Engineer: The target is bacterial single-stranded DNA-binding protein: MSYIVRTGNLASTPELRQGEHGPYTYARVIVSDRIRQEDGSYADGPAVAYDVAVSGNQATNLVDAAQMGGNIRVTFAGRYRVTEYRGEQGSRIQHEVNADEVAVSLRGQTVRVITPSTSETGD

The starting nanobody, numbered sequentially like the target, is: EVQLVESGGGLVQPGRSLTLSCAASGFTFDRYIMGWYRQAPGKQRELVAAILLDVTNYADSVKGRFTISRDNAKNSIYLQMNSLRPEDTALYYCAAVRLGSGTYNYWGQGTQVTVSS

The predicted pose of the binder on its target:
């Protein structure tokens, strides 16, 4: 079991689900690294999808944030495993993360924090 | 340089349909989040629809009524707007951001959609 920290864009608004142990969601995050070339320039690496499992209050808050902001940029940290999904079209590799933390990136996104004792009027 | 040019706005009656187009130049779609945003008078700009790779994303207020699509041969995206309502009245912008960037880098000038009796 390895640990990973990556930052990327949500592929879509994740769906909030209710489980035996409270709310949870699976968020697909697309990550593309910038790869330095021999001449000093940068090229895009391949786009890699991570399936990020998020539990509890973070799941609720992530789904809420994603509904208002489109394909928001997030950082996730958690336990990482590579699995194989066998379907009708053959098998493919899946990158799965059990998240300890999911955060909205401040890179290029304005964030307003709402505390439990304060209501903010919306946009 | 990347350029985005919207077209297809106009005045329509409630319940009618309209198709917006955005012609893009200077890039290919495989590394960009493409989307439609709108801004009504006195309100903040808000997401309407976006496409990342082949996955679409919609604001709740337009789900089931609006469809985003793309035509790679024409380097264009479209917004099909059905069952239009007065609250859909806004200036509609095409926008693009490179995957991995946190900022929309390119915006069109906008096309006005007015839904009124």
């Amino acid at each position: 079991m390895s640990y990973i920290v990556r930052t990327g864009n949500l592929a879509s608004t994740p769906e909030l689900r209710q489980g035996e142990h409270g709310p949870y969601t699976y968020a697909r995050v697309i990550v593309s690294d910038r790869i330095r070339q021999e001449d000093g320039s940068y090229a895009d690496g391949p786009a890699v999808a991570y399936d990020v499992a998020v539990s509890g209050n973070q799941a609720t808050n992530l789904v809420d944030a994603a509904q208002m902001g489109g394909n928001i940029r997030v950082t996730f940290a958690g336990r990482y495993r590579v699995t194989e999904y066998r379907g009708e079209q053959g098998s493919r590799i899946q990158h799965e993360v059990n998240a300890d933390e999911v955060a909205v990136s401040l890179r290029g996104q304005t964030v307003r924090v709402i505390t439990p004792s304060t209501s903010e009027t919306g946009d | 340089e990347v350029q985005l040019v919207e077209s297809g706005g106009g005045l329509v009656q409630p319940g009618r349909s309209l198709t917006l187009s955005c012609a893009a130049s200077g890039f290919t779609f495989d590394r960009y989040i493409m989307g439609w945003y709108r801004q009504a008078p006195g309100k903040q700009r808000e997401l309407v629809a976006a496409i990342l790779l082949d996955v679409t994303n919609y604001a709740d207020s337009v789900k089931g009524r609006f469809t985003i699509s793309r035509d790679n041969a024409k380097n264009s995206i479209y917004l099909q707007m059905n069952s239009l309502r007065p609250e859909d009245t806004a200036l509609y912008y095409c926008a693009a951001v490179r995957l991995g960037s946190g900022t929309y880098n390119y915006w069109g000038q906008g096309t006005q959609v007015t839904v009124s009796s």

Analyst: Every structure and binding outcome here comes from prediction, not measurement.

Engineer: Binder T103 only grazes target G108. Is T103R a tighter or looser binder than the starting design?

Analyst: Neither; predicted affinity is about the same. The arginine finds no steady partner, which may explain that. The template, meaning the best design so far, remains the starting one.

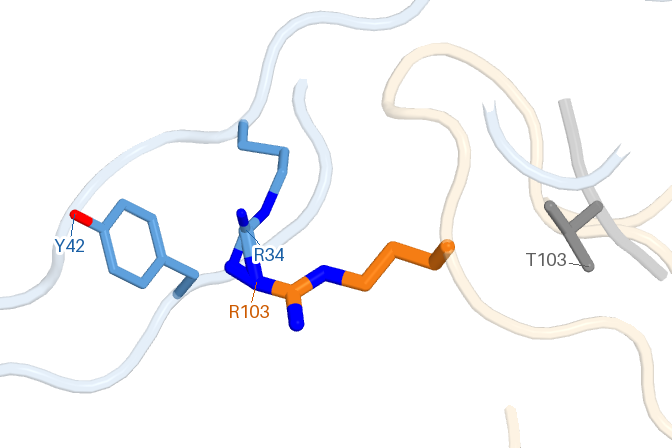
T103R near target R34 and Y42, with the old binder laid onto the new pose, the old side chain gray, the new one orange and target residues blue. Each close-up shows one of several predicted models, with close polar atoms joined by dashes; a bond that most other predictions lack is treated as absent in the text.

Engineer: Binder R31, in CDR1, rests against target D44 and hydrogen-bonds to S32 and the G45 backbone. In CDR3, the G100 backbone bonds to target R73. Evaluate R31L+G100V: better, worse or equivalent?

Analyst: A far worse binder in prediction, with no reliable placement on the target. Leucine's side chain cannot hydrogen-bond and valine restricts the backbone, so either could be responsible.

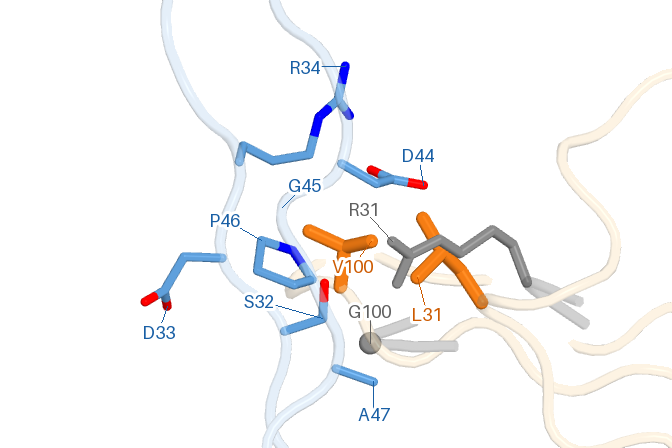
R31L+G100V with target S32, R34, D44 and G45.

Engineer: Binder L99, in CDR3, contacts target N9, I30 and S32, while binder T103 grazes target G108. True or false: L99I+T103R strengthens binding.

Analyst: True, predicted binding improves, and this becomes the template. I99 keeps target I30 and S32, R103 has no steady partner, and binder N57 loses a hydrogen bond to target T13. Since T103R alone is neutral, L99I probably supplies the gain. Its β-branched shape may suit these target strands, though the contacts don't show why.

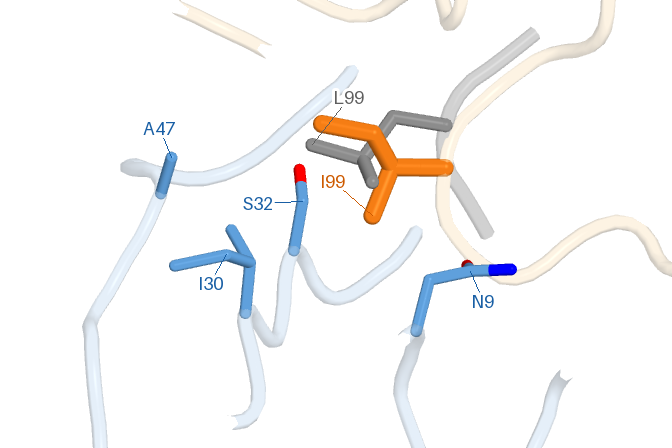
L99I with target N9, I30, S32 and A47.

Engineer: Binder I33, in CDR1, sits against target N9 and N71. Binder G102 skims target R73, R107 and G108. How does binding shift, if at all, with I33Y+G102N?

Analyst: It shifts sharply downward in the prediction, and no dependable pose emerges. Both residues grow, so crowding at either is plausible.

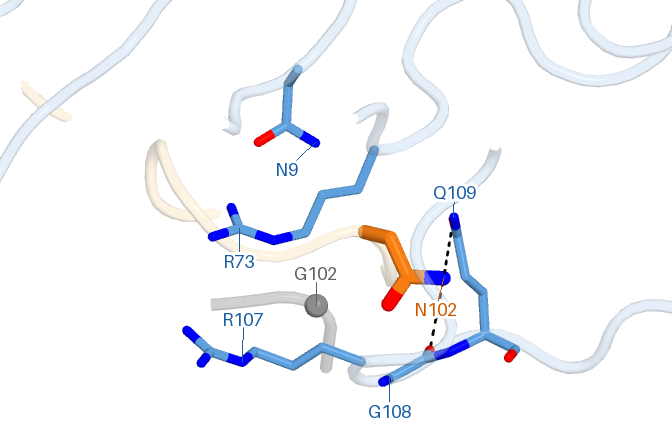
G102N with target N9, R73, R107 and G108.

Engineer: Binder R31 now contacts target D44 and P46 and bonds to the G45 backbone. Binder G102 still skims target R73, R107 and G108. Does R31M+G102Y gain or lose affinity?

Analyst: It loses a great deal of predicted affinity, and its placement is uncertain. Methionine gives up arginine's polar tip and tyrosine may not fit, but their effects can't be separated.

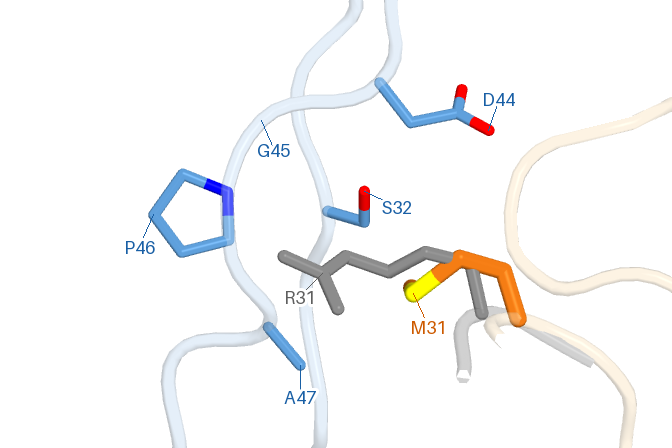
R31M with target S32, D44, G45 and P46.

Engineer: Binder V55, in CDR2, brushes target A11 and S12, and binder G102 has those same light contacts. Would V55N+G102A bind less well than the template?

Analyst: No, it is predicted to bind better, and it becomes the template. N55 settles against target A11, and A102 against target R73 and G108. Both seem to firm up marginal contacts with little added bulk, so neither gets sole credit.

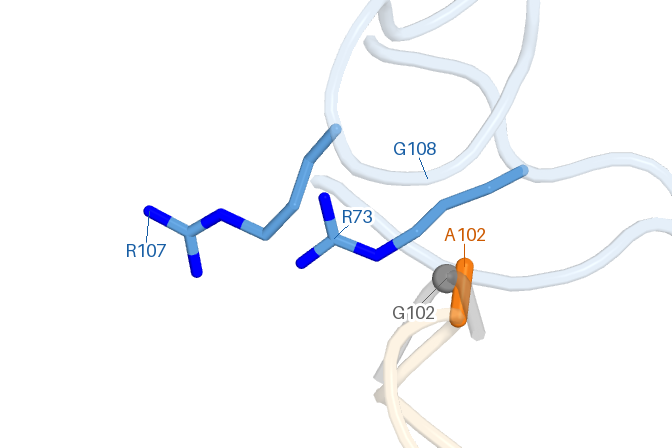
G102A with target R73, R107 and G108.

Engineer: Binder V97, in CDR3, has no consistent target contact. Relative to the template, is V97K tighter or looser?

Analyst: Much tighter, by prediction, and it is the new template. K97 hydrogen-bonds to the backbone of target N71. Lysine's length probably lets it reach a loop that valine cannot.

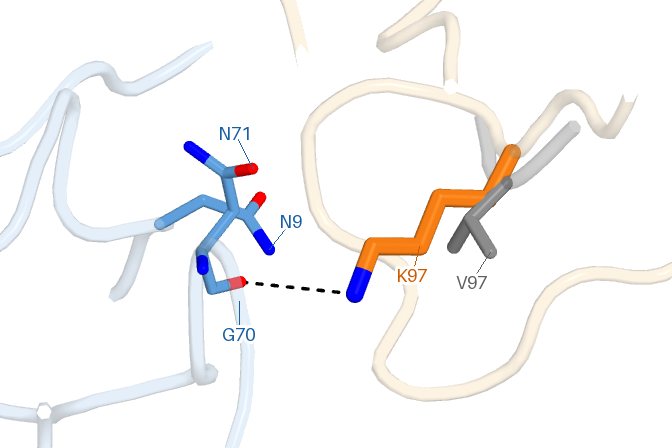
V97K with target N9, G70 and N71.

Engineer: The backbone of binder G100 now hydrogen-bonds to target N9 and R73. Is G100F better, worse or equivalent?

Analyst: It is computed to be far worse, without a credible bound pose. Glycine probably lets the loop lie close enough to make those bonds, leaving little room for a ring.

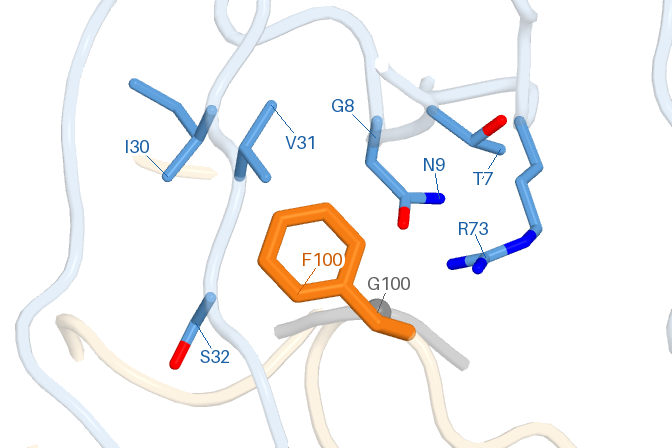
G100F with target N9, I30, S32 and R73.

Engineer: Binder T56, in CDR2, grazes target S12, and the backbone of binder S101 bonds to target N9. True or false: T56Y+S101E strengthens binding.

Analyst: False; predicted binding is essentially unchanged, and the template stays. Both contacts persist, probably because neither depends much on the side chain. Elsewhere, changes may offset each other: binder R31 gains a salt bridge to target D44, for example, while binder R98 loses packing against target R34 and D44.

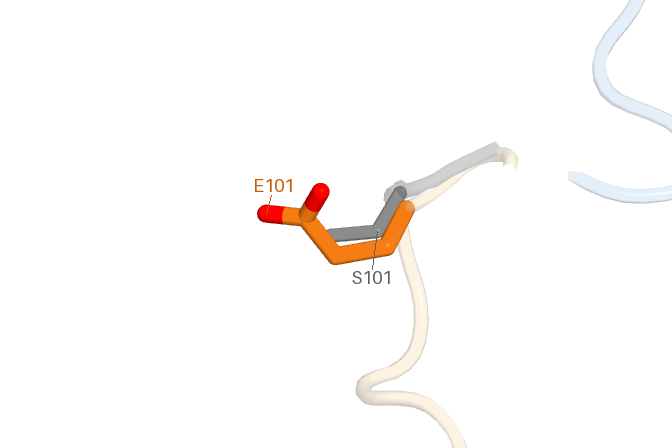
S101E, with no target residue close enough to draw.

Engineer: Binder R31 engages target D44, G45 and P46, and binder A102 nestles against target R73, G108 and Q109. Can you tell me how binding shifts with R31F+A102T?

Analyst: Modelled binding drops steeply, with no trustworthy pose. Phenylalanine cannot replace arginine's hydrogen bond, and threonine may overfill alanine's space. Either could matter.

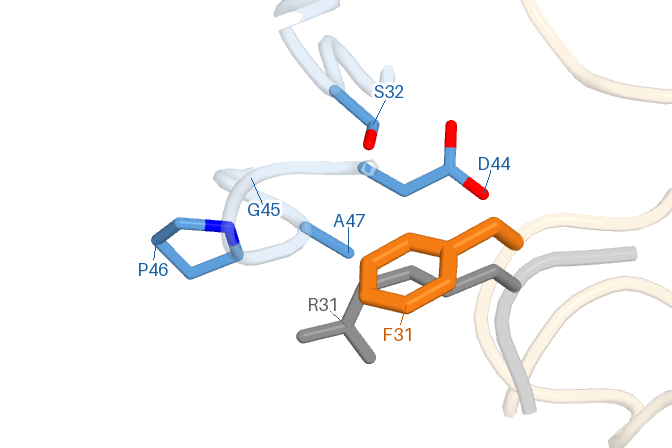
R31F laid onto the earlier design's pose, with target D44, G45 and P46.

Engineer: Binder R31 has those same partners, and binder Y104 just brushes target N71. Tell me whether R31T+Y104I gains or loses affinity.

Analyst: Neither; predicted affinity holds, and the template is unchanged. T31 touches and hydrogen-bonds to target D44, while I104 has no steady contact. Position 31 apparently can do without a positive charge when it still bonds to this patch.

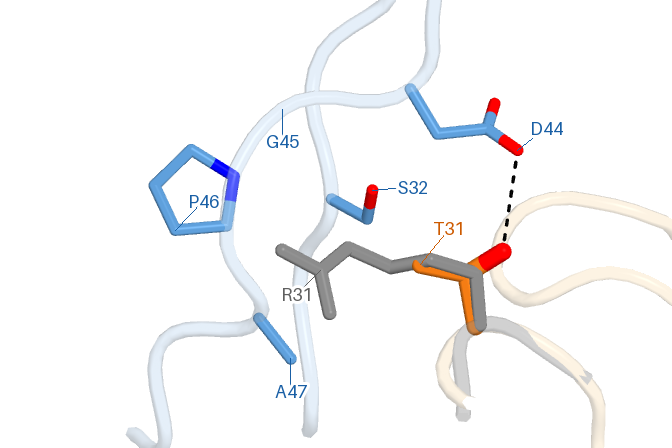
R31T with target S32, D44, G45 and P46.

Engineer: Binder G100 has its backbone bonds to target N9 and R73, and binder R103 now leans on target G108. Would G100V+R103S bind less well than the template?

Analyst: Yes, far less well in prediction. V100 keeps the bond to target R73 and meets S32, D33, R34 and D44, but binder positions 100 and 101 both lose their bonds to target N9. S103 only grazes target R107. Valine probably displaces the loop, though R103S may contribute.

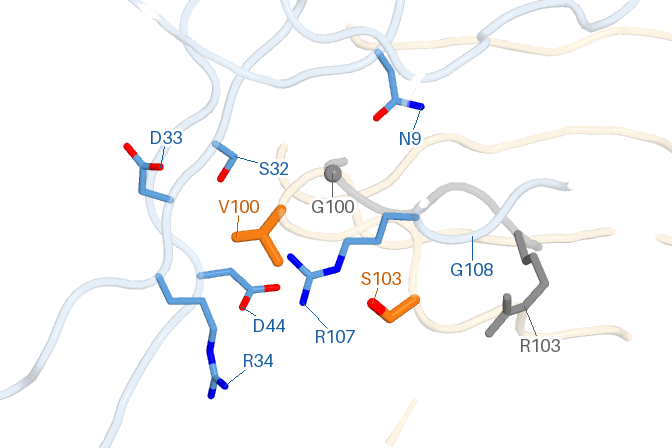
G100V+R103S with target N9, S32, R34, D44 and R107.

Engineer: Starting again from binder R103 against target G108, is R103Q tighter or looser?

Analyst: Neither; expected affinity matches the template, which stays. Q103 keeps that contact and adds a hydrogen bond to the target G108 backbone, while binder R31 loses touch with target P46. Position 103 seems tolerant.

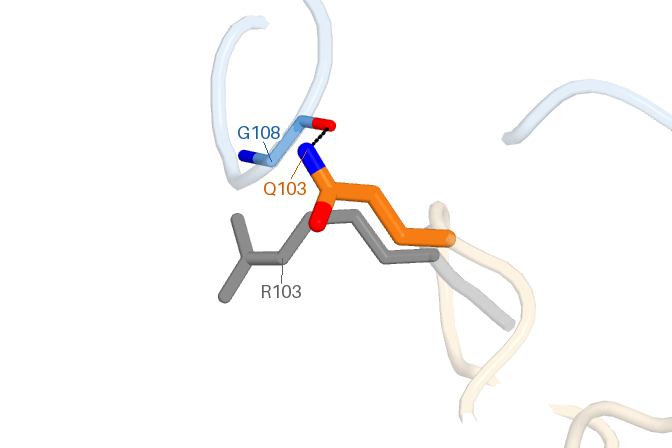
R103Q with target G108.

Engineer: Binder I99 lies against target I30 and S32, and binder A102 against target R73, G108 and Q109. Evaluate I99L+A102G: better, worse or equivalent?

Analyst: A worse binder, as modelled. L99 regains target N9, but G102 only skims its neighbors. Binder R31 gains polar contacts while binder R98 loses packing. The decline fits a preference for isoleucine, for alanine's methyl group, or both.

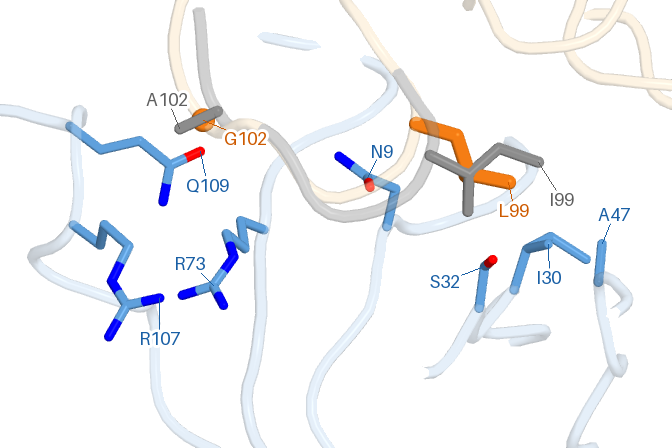
I99L+A102G with target N9, I30, S32, R73 and Q109.

Engineer: Binder N55 rests on target A11, and binder K97 bonds to the target N71 backbone. True or false: N55K+K97V strengthens binding.

Analyst: False; predicted binding gets much weaker. V97 makes no steady contact, and binder S101 loses its bond to target N9. K55 keeps target A11 but sits near the positive R28. Undoing V97K probably costs much, and charge repulsion may add to it.

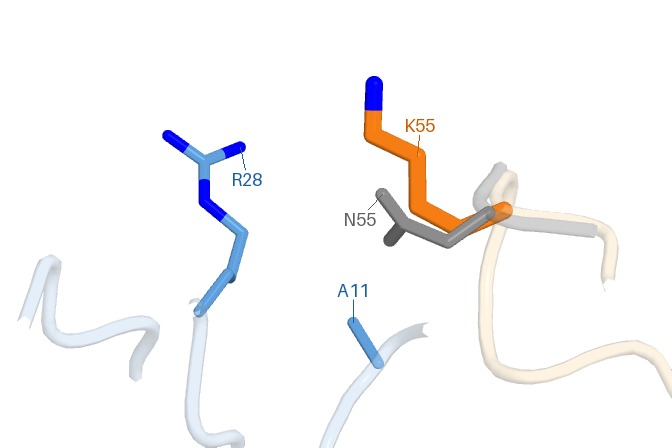
N55K with target A11 and R28.

Engineer: Binder L52, in CDR2, covers target A11 and I30, and binder I99 contacts target I30 and S32. How, if at all, does L52P+I99V shift binding?

Analyst: Far downward, by prediction. P52 keeps target A11 but loses I30, V99 contacts target I30, V31 and S32, and binder R103 leaves target G108. Shorter side chains may cover this hydrophobic spot poorly, and proline may distort CDR2.

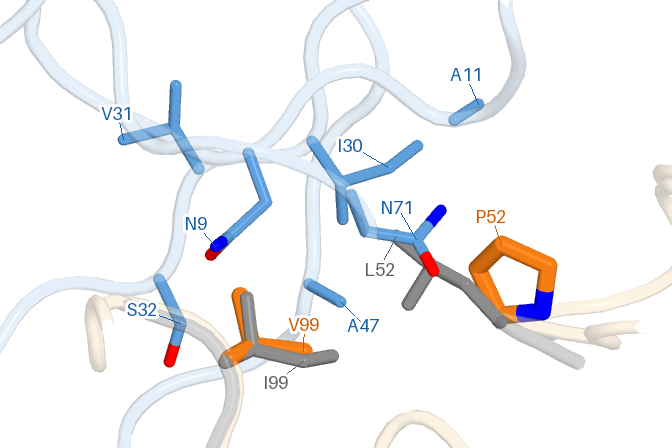
L52P+I99V with target A11, I30, V31 and S32.

Engineer: Binder L53 touches target I30 and A47, and binder N55 touches target A11. Does L53D+N55G gain or lose affinity?

Analyst: It loses predicted affinity. D53 forms a salt bridge with target R28 and keeps I30 but loses A47, while G55 only brushes target A11 and S12. Binder A102 also leaves target R73. The lost packing seems to outweigh the new charge pair.

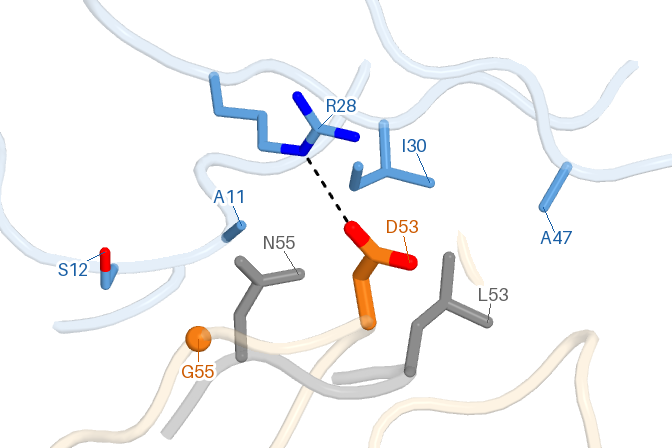
L53D+N55G with target A11, R28, I30 and A47.

Engineer: Binder L52 and L53 share target I30, and reach target A11 and A47 respectively. Would L52E+L53V bind less well than the template?

Analyst: Yes, it is expected to bind far less well, and its pose is unresolved. A charge against that nonpolar patch is probably costly, and the shorter valine may contribute.

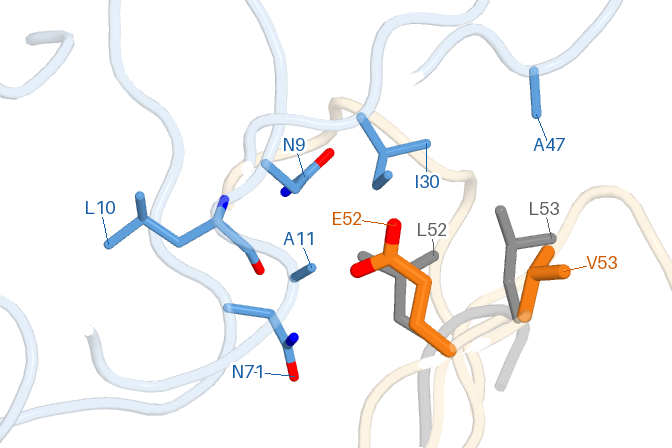
L52E+L53V laid onto the earlier design's pose, with target A11, I30 and A47.

Engineer: Binder R31 engages target D44, G45 and P46. Binder R98 forms a salt bridge with target D44 and lies against the like-charged R34. Is R31L+R98T tighter or looser than the template?

Analyst: Much looser in prediction, with no convincing placement. Removing both polar partners of the target's D44 region is a plausible cause, though neither substitution is isolated.

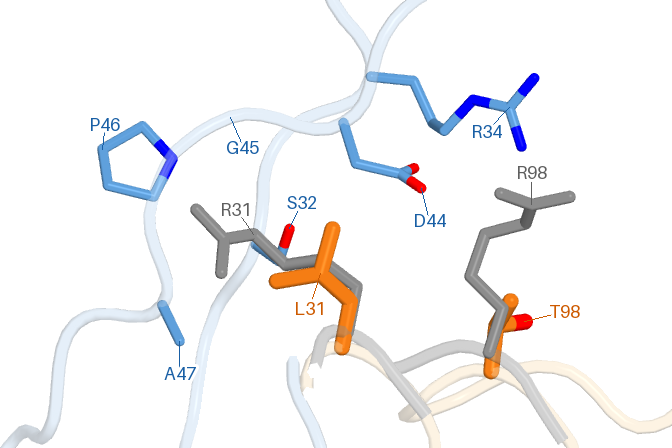
R31L+R98T laid onto the earlier design's pose, with target R34, D44, G45 and P46.

Engineer: Which design is best overall?

Analyst: The template carrying V55N+V97K+L99I+G102A+T103R, which has a confidently modelled interface and is predicted to bind far better than the start: EVQLVESGGGLVQPGRSLTLSCAASGFTFDRYIMGWYRQAPGKQRELVAAILLDNTNYADSVKGRFTISRDNAKNSIYLQMNSLRPEDTALYYCAAKRIGSARYNYWGQGTQVTVSS

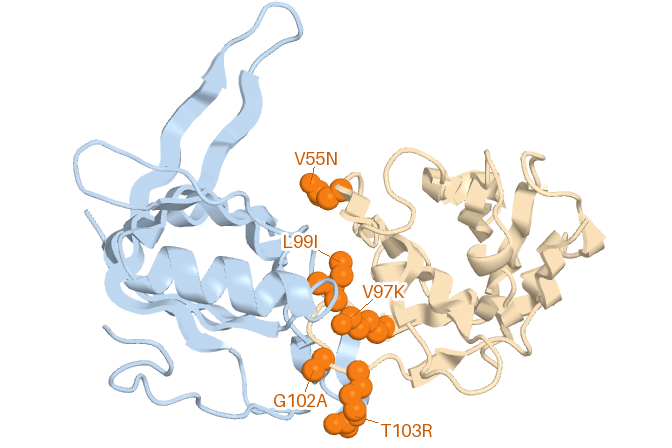
The whole final complex, with the target pale blue, the binder pale orange and side chains that differ from the start as orange spheres.

Engineer: What does this target want from a binder?

Analyst: The predictions favor a close-fitting CDR3: lysine at 97 to reach the target N71 backbone, isoleucine at 99 against target I30 and S32, and glycine at 100 so the loop backbone can bond to target N9 and R73. Alanine at 102 appears to suit the space by target R73 and G108.

They also favor leucines at binder 52 and 53 over target A11, I30 and A47, asparagine at binder 55, and binder I33 against target N9 and N71. Near target D44, they favor arginine at binder 98 and a hydrogen-bonding side chain, arginine or threonine, at 31. These preferences, like that at 102, rest on paired substitutions and are less certain.

Binder positions 56, 101, 103 and 104 look more forgiving. The predictions argue against bulk at 100, anything larger than alanine at 102, nonpolar residues at 31, proline or charge at 52, and a positive side chain beside target R28.